Reshaping a nanobody against a DUF402 protein

A binder at this site had to cover greasy side chains while accommodating the acids and bases beside them. The target, a DUF402 domain-containing protein from unclassified Chloroflexota, offered isoleucine and cysteine on strands and loops shared with aspartate, glutamate, arginine and lysine. Burying a nonpolar surface is generally favorable, but burying a charge without a partner is costly.

Target sequence: MSLHWSAGDIIVMRGIWRGKLWWACPAYVVRDSAELLALYWPAGTPTHSPIKRPTVQDELDNRIELIDRKWTDNDVLSLNTLGAAFSLEIMWEASTHNLRCWYVHLQEPLRRTRIGFDTMDQMLDIIISPDRSCWSWKDEDEFDEAEAVGVYSHEKANSIRAEADRVIALLNANASPFCDGWEVWNPPLKWTTPGFPDGWEKLPIE

Starting nanobody: QVQLQESGGGLVQPGGSLRLSCAASGTISNFIIGGWYRQAPGKERELVASIFINGITTYAESVEGRFTISRDNVKNTLYLQMNSLKPEDTAMYYCRDEIDESWGQGTQVTVSS

Residues are numbered sequentially along each chain, not by an antibody scheme. Nothing was measured in a laboratory; every structure and outcome was a computed prediction.

Mutant 1. The starting nanobody received leucine in place of Phe52 in CDR2 and threonine in place of Ile99 in CDR3. Phe52 had rested on the target's Ile127, Ile128, Ser129 and Cys134, and Ile99 on its Ile127 and Lys138. The prediction was that the pair greatly weakened binding. No reliable bound arrangement emerged. Both edits trimmed nonpolar surface near the target's Ile127, so either could have been responsible.

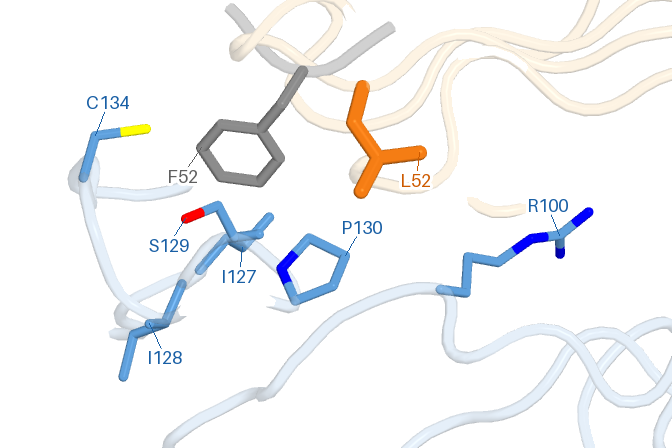
Leucine in place of Phe52 near the target's Ile127 and Cys134, with the old side chain gray, the new one orange and target residues blue. In every panel, a dashed line is a polar contact in that particular model; the text counts only contacts that most of the models share.

Mutant 2. This had methionine in place of Ile32 in CDR1 and tryptophan in place of Asn54 in CDR2. The old residues had touched the target's Ile127 and Cys134, respectively. Its predicted affinity was far lower than that of the starting design, and its placement was uncertain. The bulky tryptophan may have crowded the target's loop, though the methionine could not be cleared of blame.

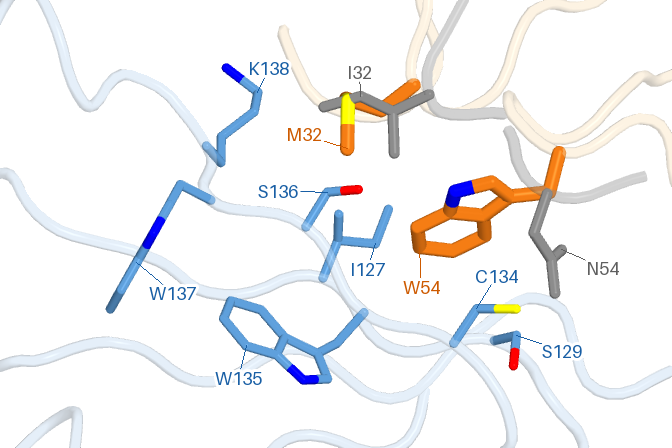
Tryptophan in place of Asn54 and methionine in place of Ile32, near the target's Ile127, Cys134 and Ser136.

Mutant 3. The edits were isoleucine in place of Phe31 in CDR1 and alanine in place of Thr57 in CDR2. Neither old residue had consistently touched the target. When they were modeled, the complex was stabilized, and this became the best design so far. The new residues also stayed off the target, but the binder's Ser50 and Asn54 gained hydrogen bonds to the target's Glu93 and Ser133, respectively, and Phe52 reached its Pro130. One or both edits may have helped indirectly, by adjusting the binder's loops.

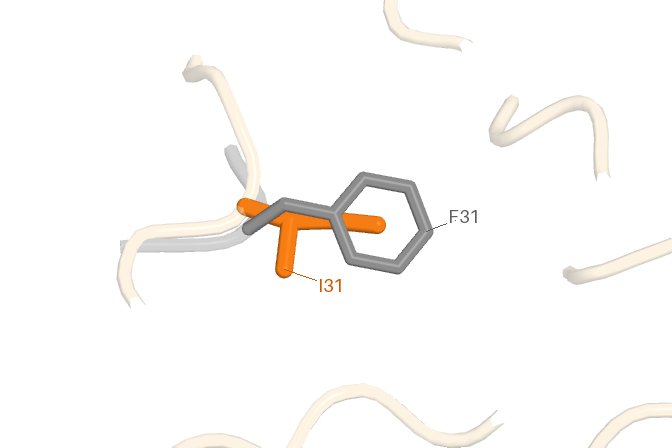
Isoleucine in place of Phe31, with no target residue close enough to be drawn.

Mutant 4. Mutant 3 received valine in place of Ile32, tryptophan in place of Phe52 and isoleucine in place of Asn54. Ile32 had touched the target's Ile127 and Ser136, Phe52 had covered its Ile127 through Pro130 and Cys134, and Asn54 had bonded to its Ser133 while touching Cys134. The edits pushed predicted binding sharply downward, leaving no dependable complex. Tryptophan kept an aromatic ring, but its effect could not be separated from the other edits.

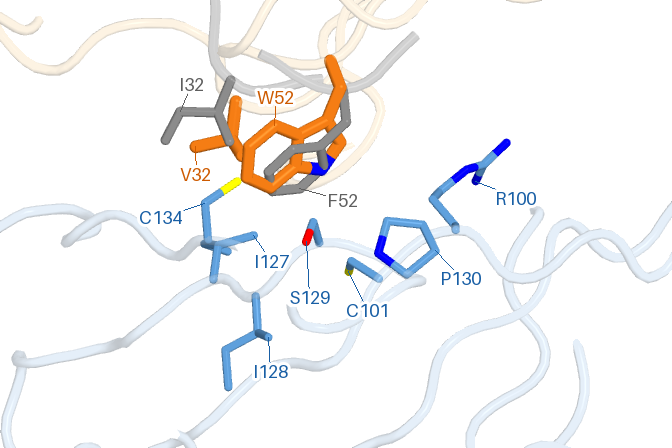
Tryptophan in place of Phe52 and valine in place of Ile32, near the target's Ile127, Pro130 and Cys134.

Mutant 5. The only edit was leucine in place of Asn54, whose contacts were a hydrogen bond to the target's Ser133 and packing against its Cys134. In the prediction, the binder bearing it fell far short of the best design so far and found no settled position. Leucine is close to asparagine in size but has no polar group, which suggested that the amide mattered.

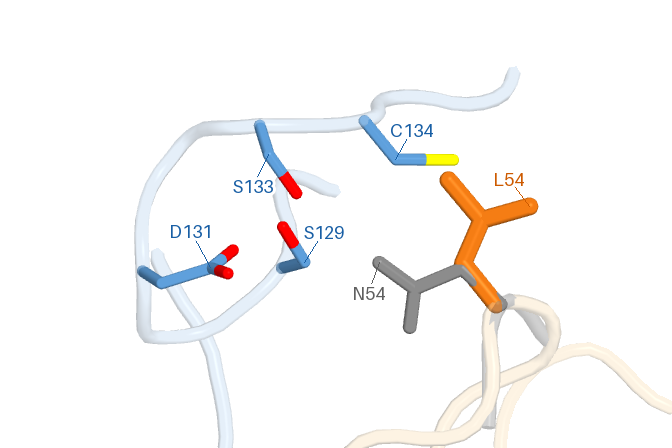
Leucine in place of Asn54, laid onto the earlier design's pose beside the target's Ser133 and Cys134.

Mutant 6. This had serine in place of Phe52, the ring lying across the target's Ile127 through Pro130 and Cys134. Carrying that edit alone, the binder was severely impaired in predicted binding and could not be placed reliably. A small hydroxyl side chain probably left bare the patch that the ring had covered.

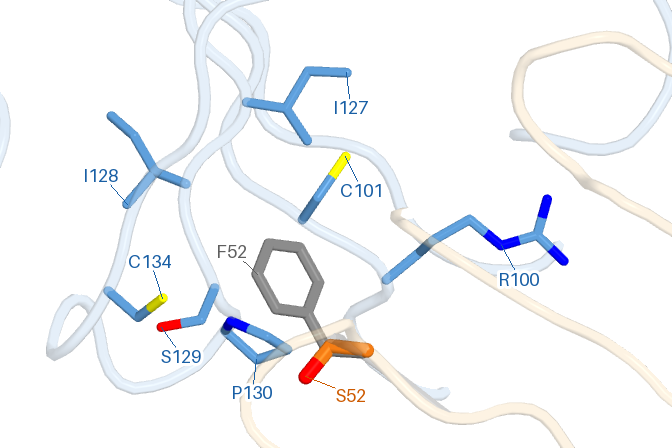
Serine in place of Phe52, laid onto the earlier design's pose near the target's Ile127, Pro130 and Cys134.

Mutant 7. CDR2 received isoleucine in place of Phe52, phenylalanine in place of Ile53 and valine in place of Thr58. Phe52 had covered the same patch, Ile53 had grazed the target's Cys134 and Ser136, and Thr58 had hydrogen-bonded to its Glu93 and touched its Asn98. The computed verdict was that the set greatly weakened binding, with no trustworthy complex to inspect. Losing the ring at 52 was a plausible cause, although valine also removed a bonding hydroxyl.

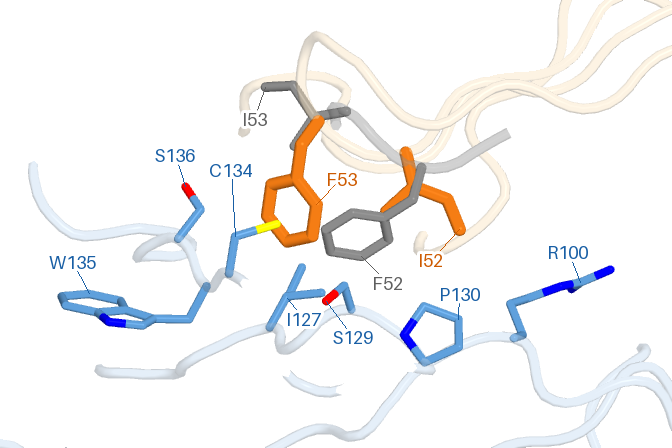
Isoleucine in place of Phe52 and phenylalanine in place of Ile53, near the target's Ile127, Cys134 and Ser136.

Mutant 8. The edit was glutamine in place of Glu98 in CDR3, which had lain against the target's Arg100 and formed a salt bridge with it. The mutant's predicted affinity was higher, making it the best design so far. Gln98 still leaned on Arg100 and now hydrogen-bonded to the target's Glu93, while the binder's Ser50 and Thr58 lost their bonds to that acid. The binder's Tyr37 gained a bond to the target's Asp73, and Ile33 and Ile99 reached its Ile127 and Tyr103, respectively. A neutral amide probably suited a spot flanked by both charges, since it can donate a hydrogen bond to an acid that glutamate would repel.

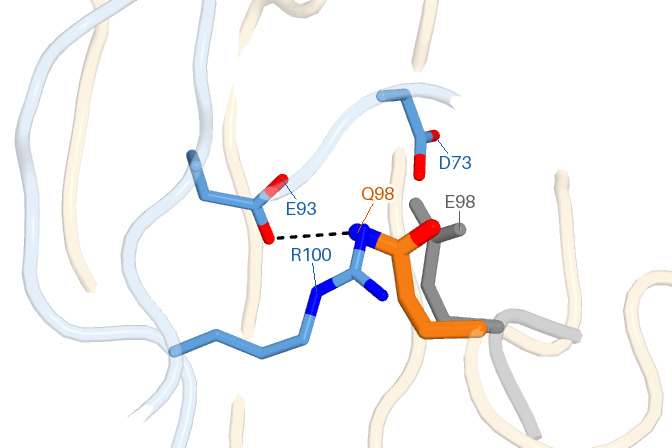
Glutamine in place of Glu98 among the target's Asp73, Glu93 and Arg100.

Mutant 9. Mutant 8 received asparagine in place of Phe52, arginine in place of Gln98 and serine in place of Glu101 in CDR3. Phe52 had touched the target's Ile127 through Ser129 and Cys134, Gln98 its Glu93 and Arg100, and Glu101, only lightly, its Thr72. When these edits were modeled, the complex was strongly destabilized and its geometry became uncertain. The missing ring, or a new positive charge beside the target's Arg100, could have accounted for this.

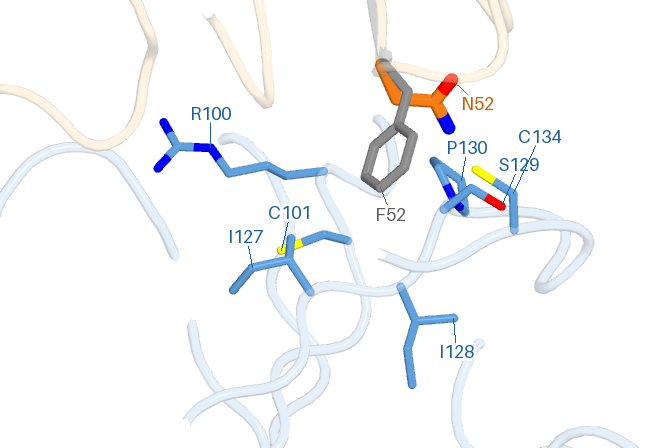
Asparagine in place of Phe52, laid onto the earlier design's pose near the target's Ile127 and Cys134.

Mutant 10. This combined threonine in place of Phe52 with histidine in place of Tyr59 in CDR2. Phe52 had sat on the patch around the target's Ile127, and the backbone of Tyr59 had bonded to its Asn98. The pair drove predicted binding steeply downward, and no convincing arrangement was found. A backbone bond can survive a side-chain change, so the lost ring at 52 was the likelier cause.

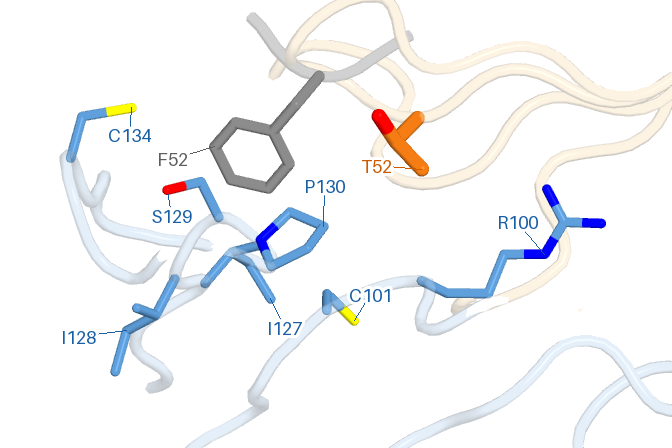
Threonine in place of Phe52 near the target's Ile127, Ile128 and Cys134.

Mutant 11. The edits were methionine in place of Gly34 in CDR1, and methionine in place of Ile53 and leucine in place of Ile56 in CDR2. Gly34 had made no lasting contact, Ile53 had brushed the target's Cys134, and Ile56 had skimmed its Ser129, Asp131 and Ser133. The binder bearing them was predicted to outperform the best design so far, and it took over that role. Met53 settled against the target's Ser136 and Leu56 against its Pro130 and Asp131, while Met34 stayed off the target. The binder's Gln98 added a backbone bond to the target's Arg100, and Glu101 closed onto its Thr72. Side chains unbranched near the backbone may have reached the surface more easily, but no single edit could be credited.

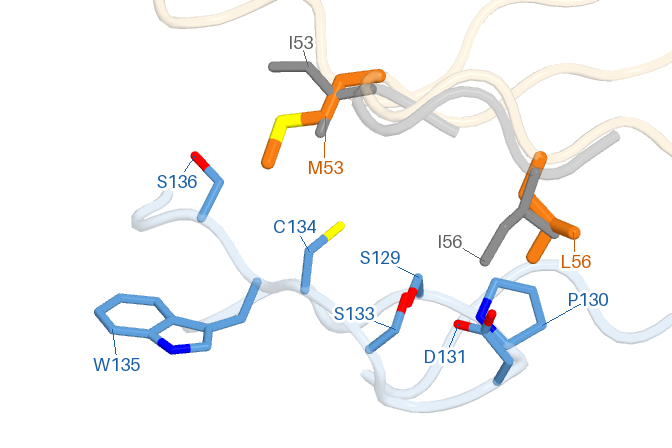
Leucine in place of Ile56 and methionine in place of Ile53, near the target's Pro130, Asp131 and Ser136.

Mutant 12. Mutant 11 received valine in place of Phe52 and histidine in place of Glu101. Phe52 had spanned the target's Ile127 through Pro130 and Cys134, and Glu101 had touched and hydrogen-bonded to its Thr72. Carrying both edits, the binder was badly impaired in predicted binding and had no well-defined placement. Valine, though nonpolar, was probably too short to replace the ring, and the edit at 101 may have added to the loss.

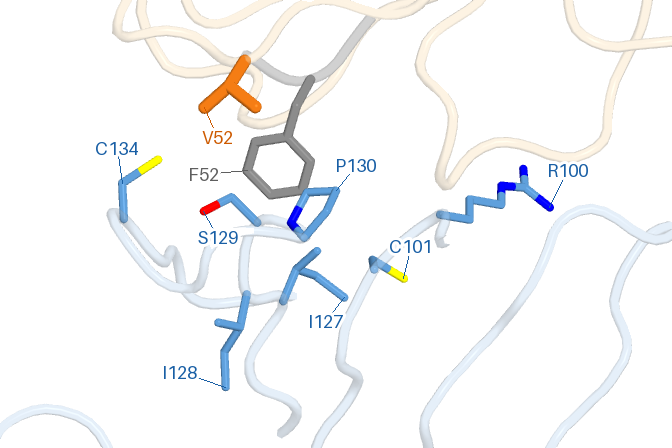
Valine in place of Phe52 near the target's Ile127, Pro130 and Cys134.

Mutant 13. This had leucine in place of Arg96 in CDR3, which had formed a salt bridge with the target's Asp73 while sitting near the like charge of its Arg100. The expectation from modeling was that the edit greatly weakened binding. Leu96 made no lasting contact, the binder's Gln98 stopped packing against the target's Arg100, and Glu101 came close to the similarly charged Asp73. Ile32 newly touched the target's Lys138. The salt bridge had apparently been worth more than any repulsion that came with it.

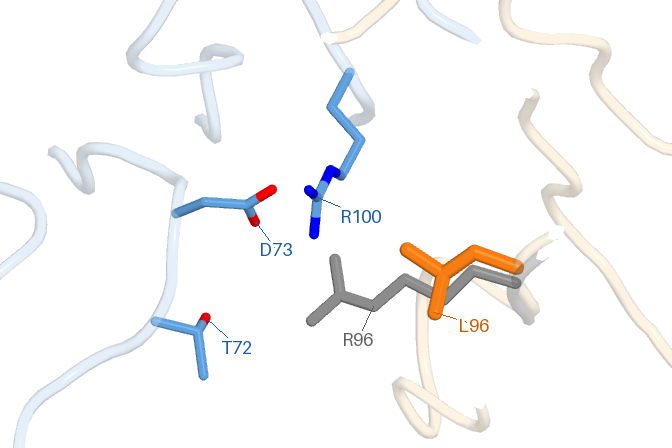
Leucine in place of Arg96 near the target's Thr72, Asp73 and Arg100.

Mutant 14. The edit was phenylalanine in place of Ile99, which had nestled against the target's Tyr103, Ile127 and Lys138. Predicted affinity was far lower than for the best design so far. Phe99 touched the same residues, but the binder's Gln98 and Glu101 lost their bonds to the target's Glu93 and Thr72, and Thr58 left its Asn98. New bonds, from Gln98 to the target's Arg100 and through the backbone between Leu47 and its Ser95, did not compensate. The larger ring may have nudged the binder out of register.

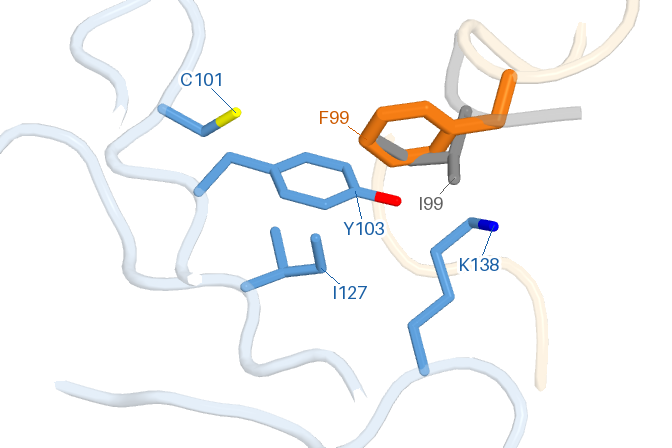
Phenylalanine in place of Ile99 near the target's Tyr103, Ile127 and Lys138.

Mutant 15. This had alanine in place of Ser29 and leucine in place of Ile32 in CDR1, with proline in place of Ser50 in CDR2. Ser29 had made no regular contact, Ile32 had touched the target's Ile127 and Ser136, and Ser50 had just reached its Glu93. When modeled, the complex was heavily destabilized, with no credible bound structure. Proline may have distorted the backbone leading to Phe52, or leucine may have fitted poorly.

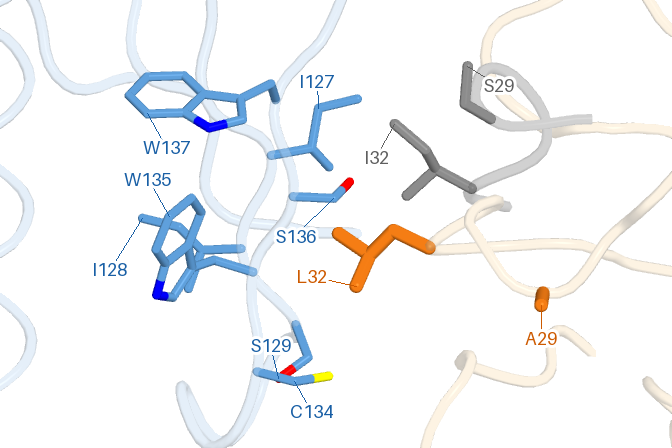
Leucine in place of Ile32 and alanine in place of Ser29, with the target's Ile127 and Ser136 among the residues drawn.

Mutant 16. The edit was aspartate in place of Asn54, which had bonded to the target's Ser133 and touched its Cys134. It sent predicted binding far downward. Asp54 kept the Cys134 contact but lost the hydrogen bond. Elsewhere the binder's Gln98 lost its bond to the target's Glu93 and Tyr37 gained one, while Ile33 and Thr58 slipped off its Arg100 and Asn98. Aspartate matches asparagine in shape but lacks its hydrogen-bond donor, and its charge may have been unwelcome near the target's Asp131.

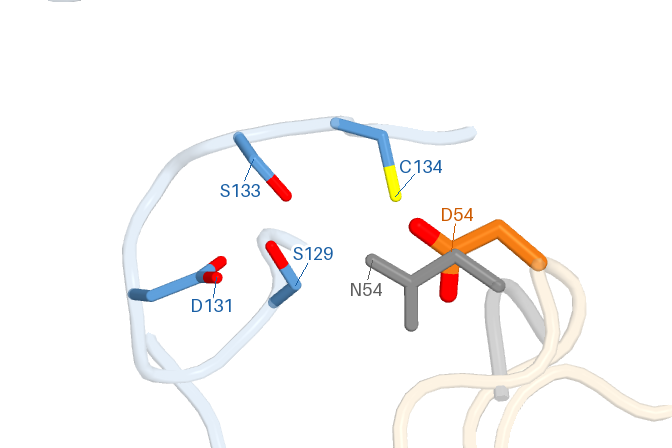
Aspartate in place of Asn54 beside the target's Asp131, Ser133 and Cys134.

The best design overall was mutant 11, which carried Ile31, Met34, Met53, Leu56, Ala57 and Gln98. It was predicted to bind far better than the starting nanobody, with a confidently modeled interface.

Final sequence: QVQLQESGGGLVQPGGSLRLSCAASGTISNIIIMGWYRQAPGKERELVASIFMNGLATYAESVEGRFTISRDNVKNTLYLQMNSLKPEDTAMYYCRDQIDESWGQGTQVTVSS

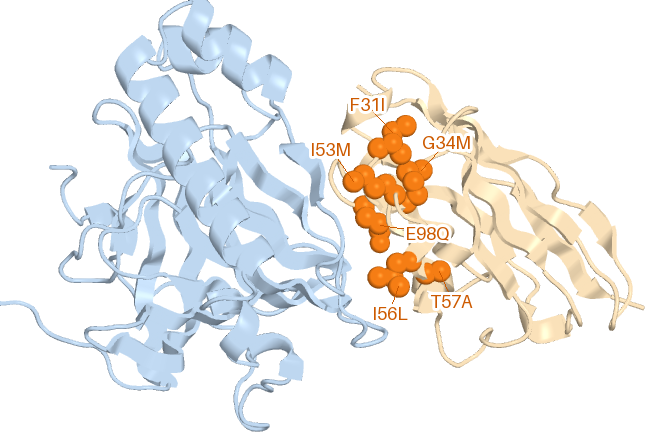
The whole final complex, with the target pale blue, the binder pale orange and side chains that differ from the start as orange spheres.

The predictions favored a nonpolar center: Phe52 over the target's Ile127 through Pro130 and Cys134, with Ile32 and Ile99 also meeting its Ile127. Every mutant that replaced Phe52 or Ile32 fared much worse, although only serine at 52 was tested alone. At the rim, Met53 and Leu56 were favored as part of a set.

Around that center, the predictions favored specific polar partners: a neutral amide at 54 for the target's Ser133, another at 98 between its Glu93 and Arg100, and arginine at 96 for its Asp73. The binder's Asp100 also paired with the target's Lys138, though it was never varied. They argued against shrinking the ring at 52, putting a greasy or acidic residue at 54, removing the charge at 96, returning to an acid at 98, or forcing an aromatic ring into 99.